The target is a protein from the fungus Trametes that contains a ubiquitin-like protease family domain, and the binder is a nanobody.

Target sequence: MAQATKLLDDRLQLVVAQQDLQGHHRRTEHWALVIVSPKSRTADVLQLAGNMDTFHFEALRVSDVLKLGDLCGGCRVGDIAADSVDKLRDRLASHRIILHDKMWDCQDWLLEAIRDLKDEAGGWVQIDSWFTERGLREKLREERELWERADDHFFERLYAQA

Starting nanobody: QVQLQESGGGLVQAGGSLRLSCAASGTSLSDYIAGWYRQAPGKERELVAGITRRGRTDYADSVKGRFTISRDNAKNTVYLQMNSLKPEDTAVYYCAVGKIMLVLDPRSADYWGQGTQVTVSS

The site spans strands, loops and nearby helices of the target, mixing acidic residues (Asp20, Glu58, Asp70) with nonpolar ones (Leu21, Leu60, Leu68). Numbering runs sequentially along each chain, without an antibody scheme. All structures and binding effects here come from computer prediction, not measurement. Each mutant is built on the current lead, initially the starting nanobody, and compared with it.

Problem: The binder's Asp31, in CDR1, rests against target Gln22. What happens with serine in place of Asp31?

Solution: The mutation is predicted to be very harmful, and no reliable binding pose emerges. Aspartate's charge or shape may matter, although this modest contact hardly explains so large an effect.

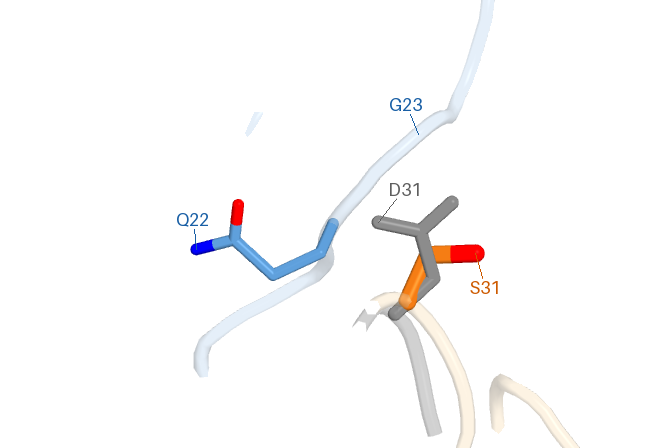
Serine in place of Asp31 near target Gln22 and Gly23, with the old side chain gray, the new one orange and target residues blue. The close-ups each come from a single predicted structure, whose polar contacts are dashed; only those that persist from model to model count as bonds in the text.

Problem: Arg107, in the binder's CDR3, only grazes target Glu58, Ala59 and Leu60. How does serine in place of Arg107 fare?

Solution: It is computed to be strongly unfavorable, leaving the pose uncertain. Perhaps this lead benefits from a positive charge near Glu58.

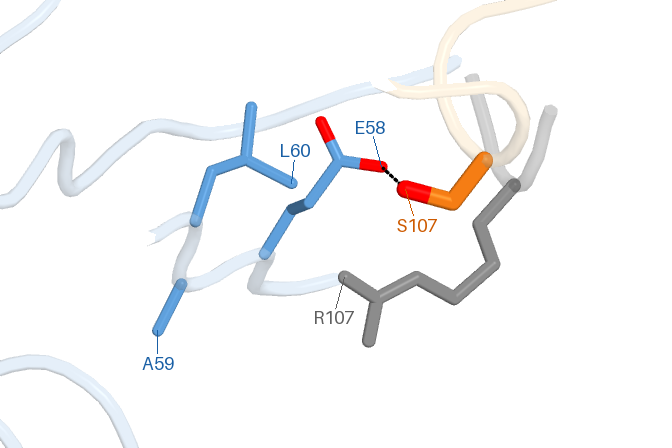
Serine in place of Arg107, with target Glu58, Ala59 and Leu60.

Problem: What about glutamine in place of Arg107, a longer neutral side chain at the same light contact?

Solution: This too is predicted to be very harmful, with no dependable pose. Length and polarity apparently cannot stand in for arginine in this background.

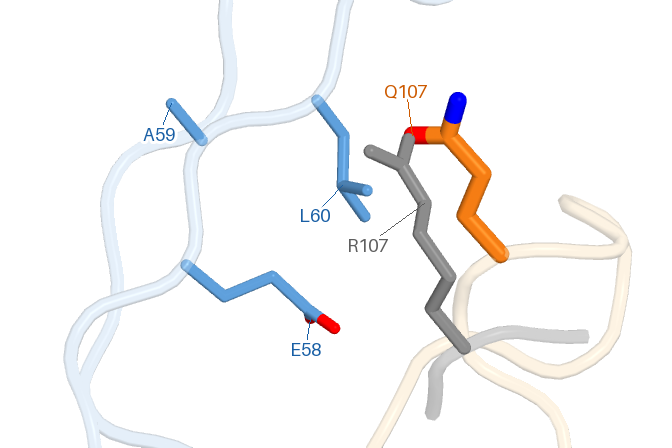
Glutamine in place of Arg107, with target Glu58, Ala59 and Leu60.

Problem: The binder's Asp105, in CDR3, lies against target Leu60. What does serine in place of Asp105 do?

Solution: The mutation is computed to be favorable, and this mutant becomes the current lead. Ser105 hydrogen bonds to target Glu58, so removing a negative charge near that carboxylate probably helps. Elsewhere, binder Arg54 gains a salt bridge to target Asp20, while binder Asp58 loses its bridge to target Lys67.

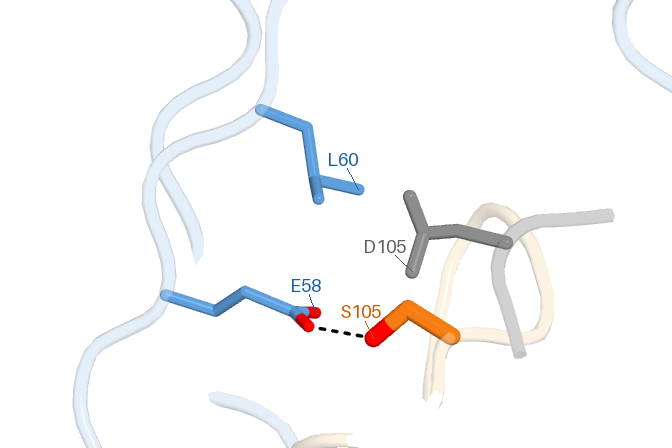
Serine in place of Asp105, with target Glu58 and Leu60.

Problem: Binder Arg53, in CDR2, hydrogen bonds to target Asp20 and Asp70 and touches Leu21 and Gln22. Binder Arg107 now bonds to the backbone of target Ala59. What follows from serine in place of Arg53 and tryptophan in place of Arg107?

Solution: The pair is predicted to be very harmful, and the pose becomes unreliable. Serine may be too short or tryptophan too bulky, and both remove positive charge near acidic target residues.

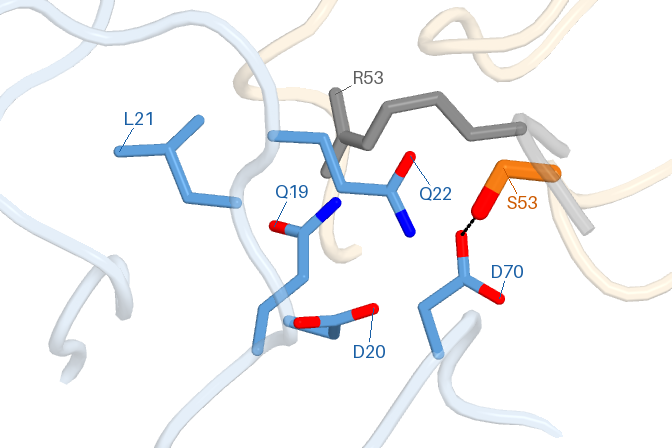
Serine in place of Arg53, with target Asp20, Leu21, Gln22 and Asp70.

Problem: Binder Ile100, in CDR3, nestles among target His24, His30, Gly50 and Phe55, reaches Cys106 and shares a backbone hydrogen bond with Gly50. How does glutamine in place of Ile100 compare?

Solution: It is computed to be strongly unfavorable. Gln100 touches target Leu21 and hydrogen bonds to His24 but gives up the other contacts. A polar amide seems a poor filling for this pocket.

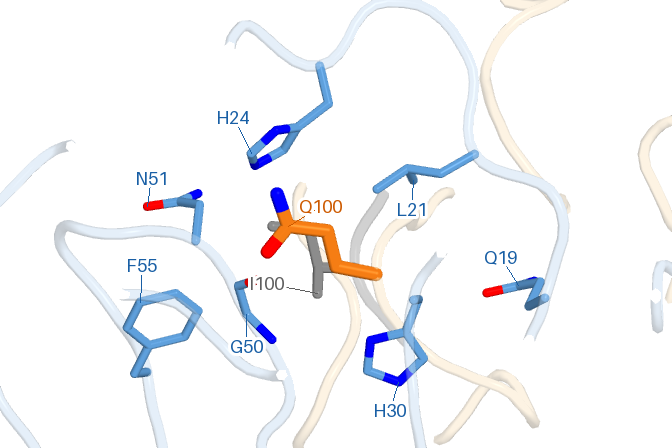
Glutamine in place of Ile100, with target Leu21, His24, His30, Gly50 and Phe55.

Problem: Binder Asp110, in CDR3, brushes target Gly50, Asn51 and Thr54. What is the effect of leucine in place of Asp110?

Solution: The change is predicted to be very harmful, with no trustworthy pose. Such light contacts do not explain this, though aspartate might help shape CDR3.

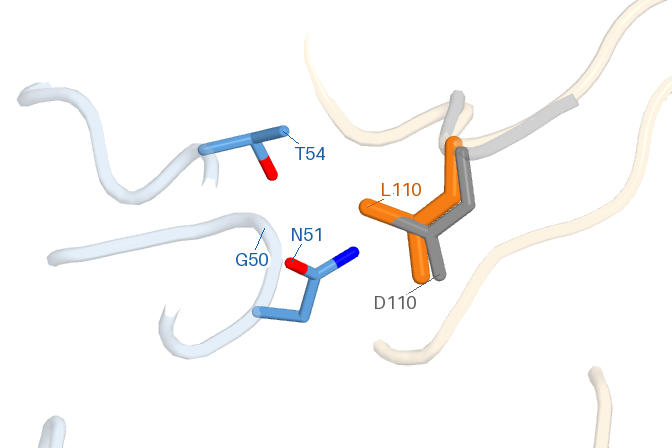
Leucine in place of Asp110, laid onto the earlier design's pose, with target Gly50, Asn51 and Thr54.

Problem: Binder Ile100 occupies the pocket by target His30 and Phe55. What happens with valine in place of Ile100, one carbon smaller?

Solution: The mutation is computed to be strongly unfavorable. Val100 touches only target His30 and Ala49, and the backbone bond to Gly50 disappears. The pocket seems to need reach as well as nonpolar character.

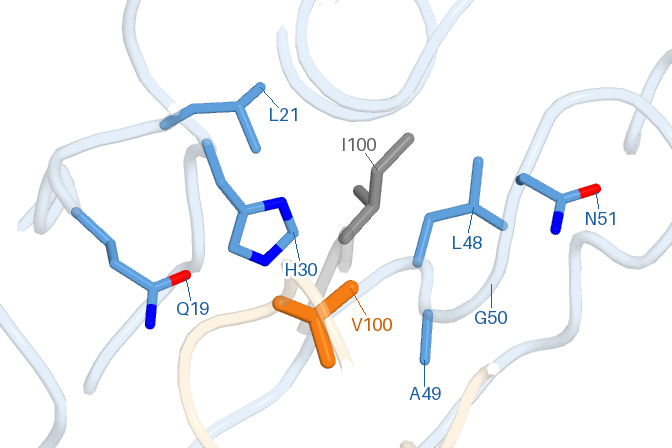
Valine in place of Ile100, with target His30, Ala49 and Gly50.

Problem: Binder Thr52, in CDR2, sits against target Gly69 and Asp70 and hydrogen bonds to the latter, while binder Arg107 bonds to the target's Ala59 backbone. What comes of arginine in place of Thr52 with serine in place of Arg107?

Solution: Together they are predicted to be helpful, and both pass into the current lead. Arg52 keeps the packing and forms a salt bridge with target Asp70, while Ser107 hydrogen bonds to target Glu58. Serine at 107 fared badly in the starting nanobody, so its effect appears to depend on the surrounding sequence.

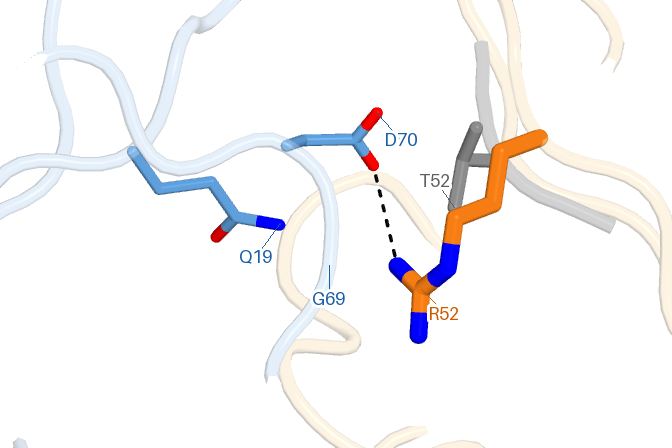
Arginine in place of Thr52, with target Gln19, Gly69 and Asp70.

Problem: Binder Arg52 now pairs with target Asp70 and lies against Gly69. What does threonine in place of Arg52 do when Ser107 stays?

Solution: The reversal is computed to be strongly unfavorable. Thr52 keeps the packing but offers Asp70 only a hydrogen bond, and binder Arg56 and Lys99 lose bonds to the target backbone. This isolates Arg52 as important in this lead, probably through its charge pairing.

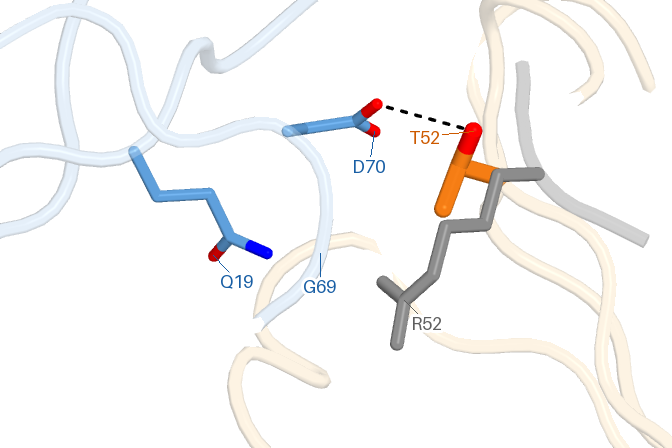
Threonine in place of Arg52, with target Gln19, Gly69 and Asp70.

Problem: Binder Arg53 bonds to the target's Asp20 backbone, touches Gln22 and forms a salt bridge with Asp70. Binder Ile100 now rests only against target His30. How do histidine in place of Arg53 and leucine in place of Ile100 fare together?

Solution: They are predicted to be very helpful, and the double mutant becomes the current lead. His53 lies against target Asp20 and Gln22 and hydrogen bonds to Asp20. Leu100 contacts target Leu21, His30, Ala49 and Cys106, while the backbones of binder Lys99 and Met101 gain bonds to target Gln19. Leucine may fill the pocket better, and Arg52 may suffice for Asp70, but neither mutation can be credited alone.

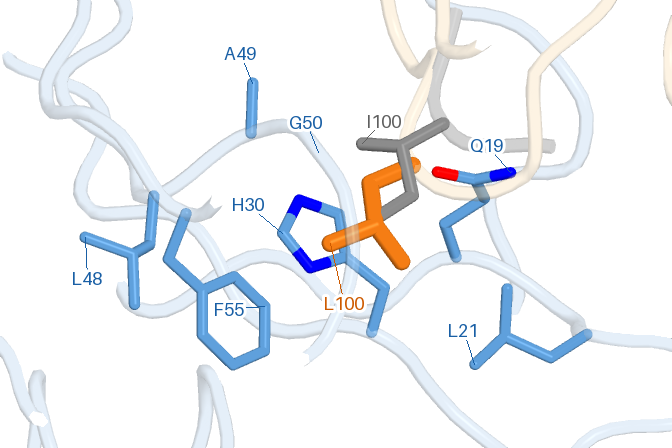
Leucine in place of Ile100, with target Gln19, Leu21, His30 and Ala49.

Problem: In the binder's CDR3, Lys99 and Met101 both bond to target Gln19 through their backbones, and Lys99 also bonds to the backbone of target Gly23. What happens with leucine in place of Lys99 and isoleucine in place of Met101?

Solution: The combination is computed to be strongly unfavorable. Ile101 keeps its bond, but Leu99 merely touches target His24, and binder His53 lets go of target Asp20. Losing lysine's hydrogen bonds is a plausible cause, though isoleucine may contribute.

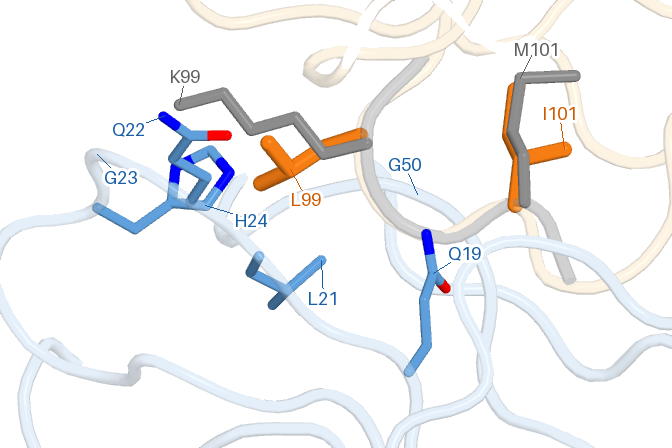
Leucine in place of Lys99 and isoleucine in place of Met101, with target Gln19, Gly23 and His24.

Problem: Also in CDR3, binder Ser108 hydrogen bonds to target Glu58, and binder Tyr111 to target Asn51. What results from asparagine in place of Ser108 and serine in place of Tyr111?

Solution: This mutant is predicted to be very harmful to binding and has no reliable pose. Both replacements are polar, but their different lengths may put those hydrogen bonds out of register.

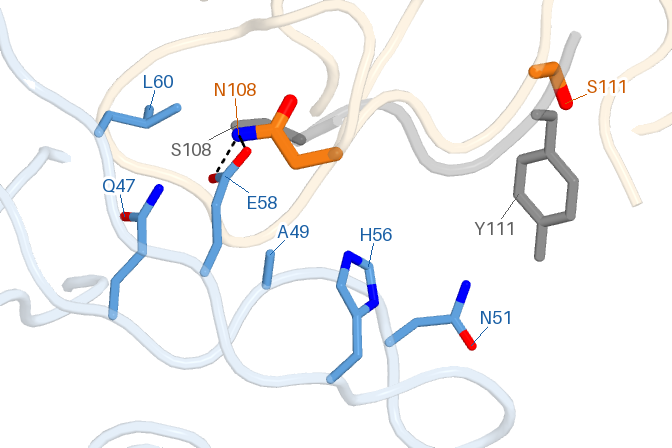
Asparagine in place of Ser108 and serine in place of Tyr111, with target Asn51 and Glu58.

Problem: Binder Arg56, in CDR2, bonds to the backbone of target Lys67, and binder Ser108 to target Glu58. What about glycine in place of both Arg56 and Ser108?

Solution: The double mutation is computed to be strongly unfavorable. Gly56 makes no lasting contact, and Gly108 only skims target Ala49 and Glu58. Binder Ser105 picks up a bond to Glu58, which apparently cannot offset the lost side chains or added flexibility.

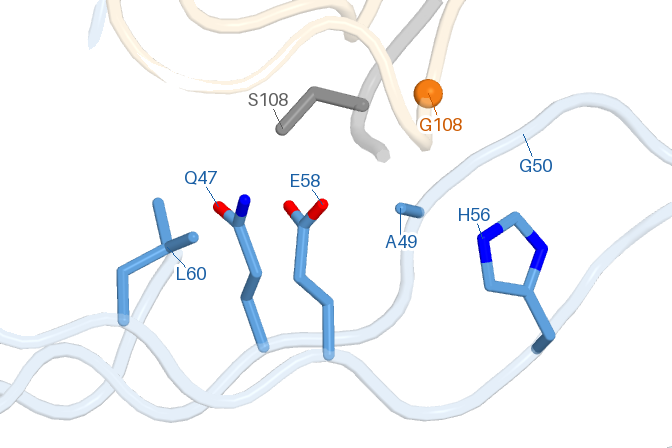
Glycine in place of Ser108, with target Ala49 and Glu58.

Problem: Binder Asp31 touches target Gln22 and Gly23, and binder His53 engages target Asp20 and Gln22. How do lysine in place of Asp31 and arginine in place of His53 compare?

Solution: They are predicted to be very harmful, leaving no dependable pose. Added positive charge may crowd a region already holding binder Arg52 and Arg54. Asp31 was also sensitive to serine, so Arg53 cannot be singled out.

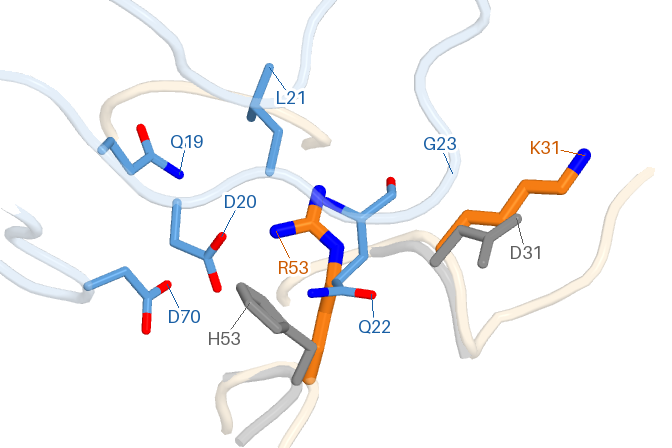
Lysine in place of Asp31 and arginine in place of His53, laid onto the earlier design's pose, with target Asp20, Gln22 and Gly23.

Problem: Binder Ser105 rests against target Leu60, and binder Ser108 bonds to target Glu58. What follows from arginine in place of Ser105 and glycine in place of Ser108?

Solution: The pair is computed to be strongly unfavorable, and the pose is uncertain. Arginine could complement Glu58 but may be too large here, while glycine removes the hydroxyl that bonded to it.

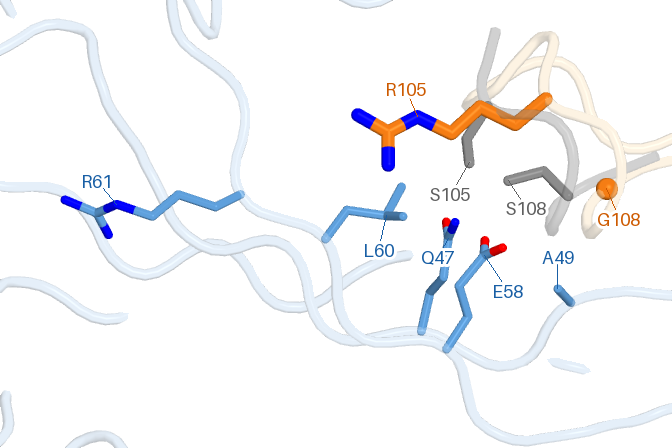
Arginine in place of Ser105 and glycine in place of Ser108, with target Glu58 and Leu60.

Problem: Binder Ser107 hydrogen bonds to target Glu58 and, through its backbone, to target His56. What does glutamine in place of Ser107 do?

Solution: It is predicted to be harmless, with no clear gain, so the current lead keeps serine. Gln107 retains the His56 bond and loses Glu58, which binder Ser105 takes up, perhaps in compensation. Position 107 seems more tolerant here than in the starting nanobody.

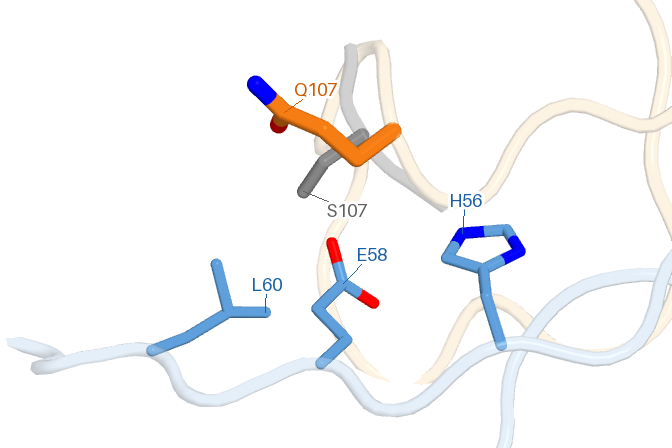
Glutamine in place of Ser107, with target His56, Glu58 and Leu60.

Problem: Binder Ser108 offers its hydroxyl to target Glu58. What happens with tyrosine in place of Ser108?

Solution: The mutation is computed to be strongly unfavorable, with no credible pose. Tyrosine also has a hydroxyl, but its ring probably carries it too far and crowds the target's strands.

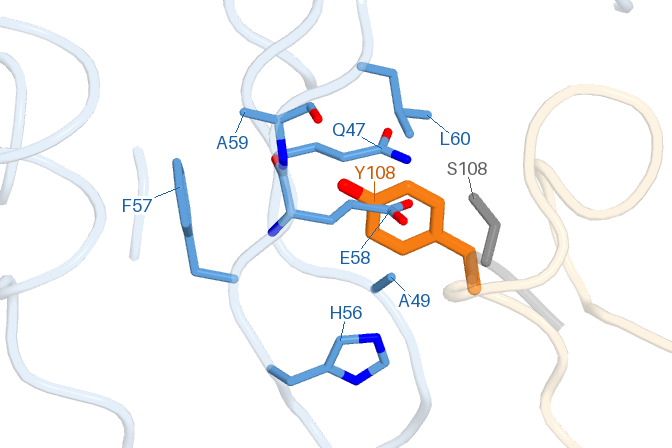
Tyrosine in place of Ser108, laid onto the earlier design's pose, with target Ala49, His56, Glu58 and Leu60.

The best design overall carries Arg52, His53, Leu100, Ser105 and Ser107. It is predicted to bind far better than the starting nanobody, with a confidently modelled interface.

Final nanobody: QVQLQESGGGLVQAGGSLRLSCAASGTSLSDYIAGWYRQAPGKERELVAGIRHRGRTDYADSVKGRFTISRDNAKNTVYLQMNSLKPEDTAVYYCAVGKLMLVLSPSSADYWGQGTQVTVSS

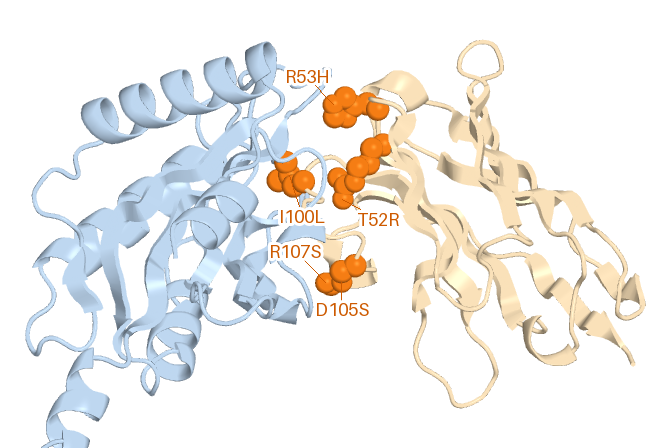
The final complex, with the target pale blue, the binder pale orange and side chains that differ from the start as orange spheres.

The predictions favor a binder with arginine at 52 to pair with target Asp70, alongside histidine at 53 against target Asp20 and Gln22. In CDR3 they favor a nonpolar side chain with enough reach at 100, with leucine in the best design, for the pocket lined by target Leu21, His30, Ala49 and Cys106. Around it, the binder's backbone bonds to target Gln19, and binder Leu102 and Val103 cover target Leu68, Leu60 and Val62. Near target Glu58 they favor small, neutral hydrogen bond donors, namely serine at 105 and 108, while 107 accepts serine or glutamine once the other mutations are present.

The predictions argue against glutamine or valine at binder position 100, aspartate at 105, a bulky ring at 108, serine at 31 and leucine at 110. Binder Arg56, Lys99, Met101 and Tyr111 are also best kept, though each was changed only alongside another residue. Even lightly touching positions deserve care, since several prove highly sensitive in the models.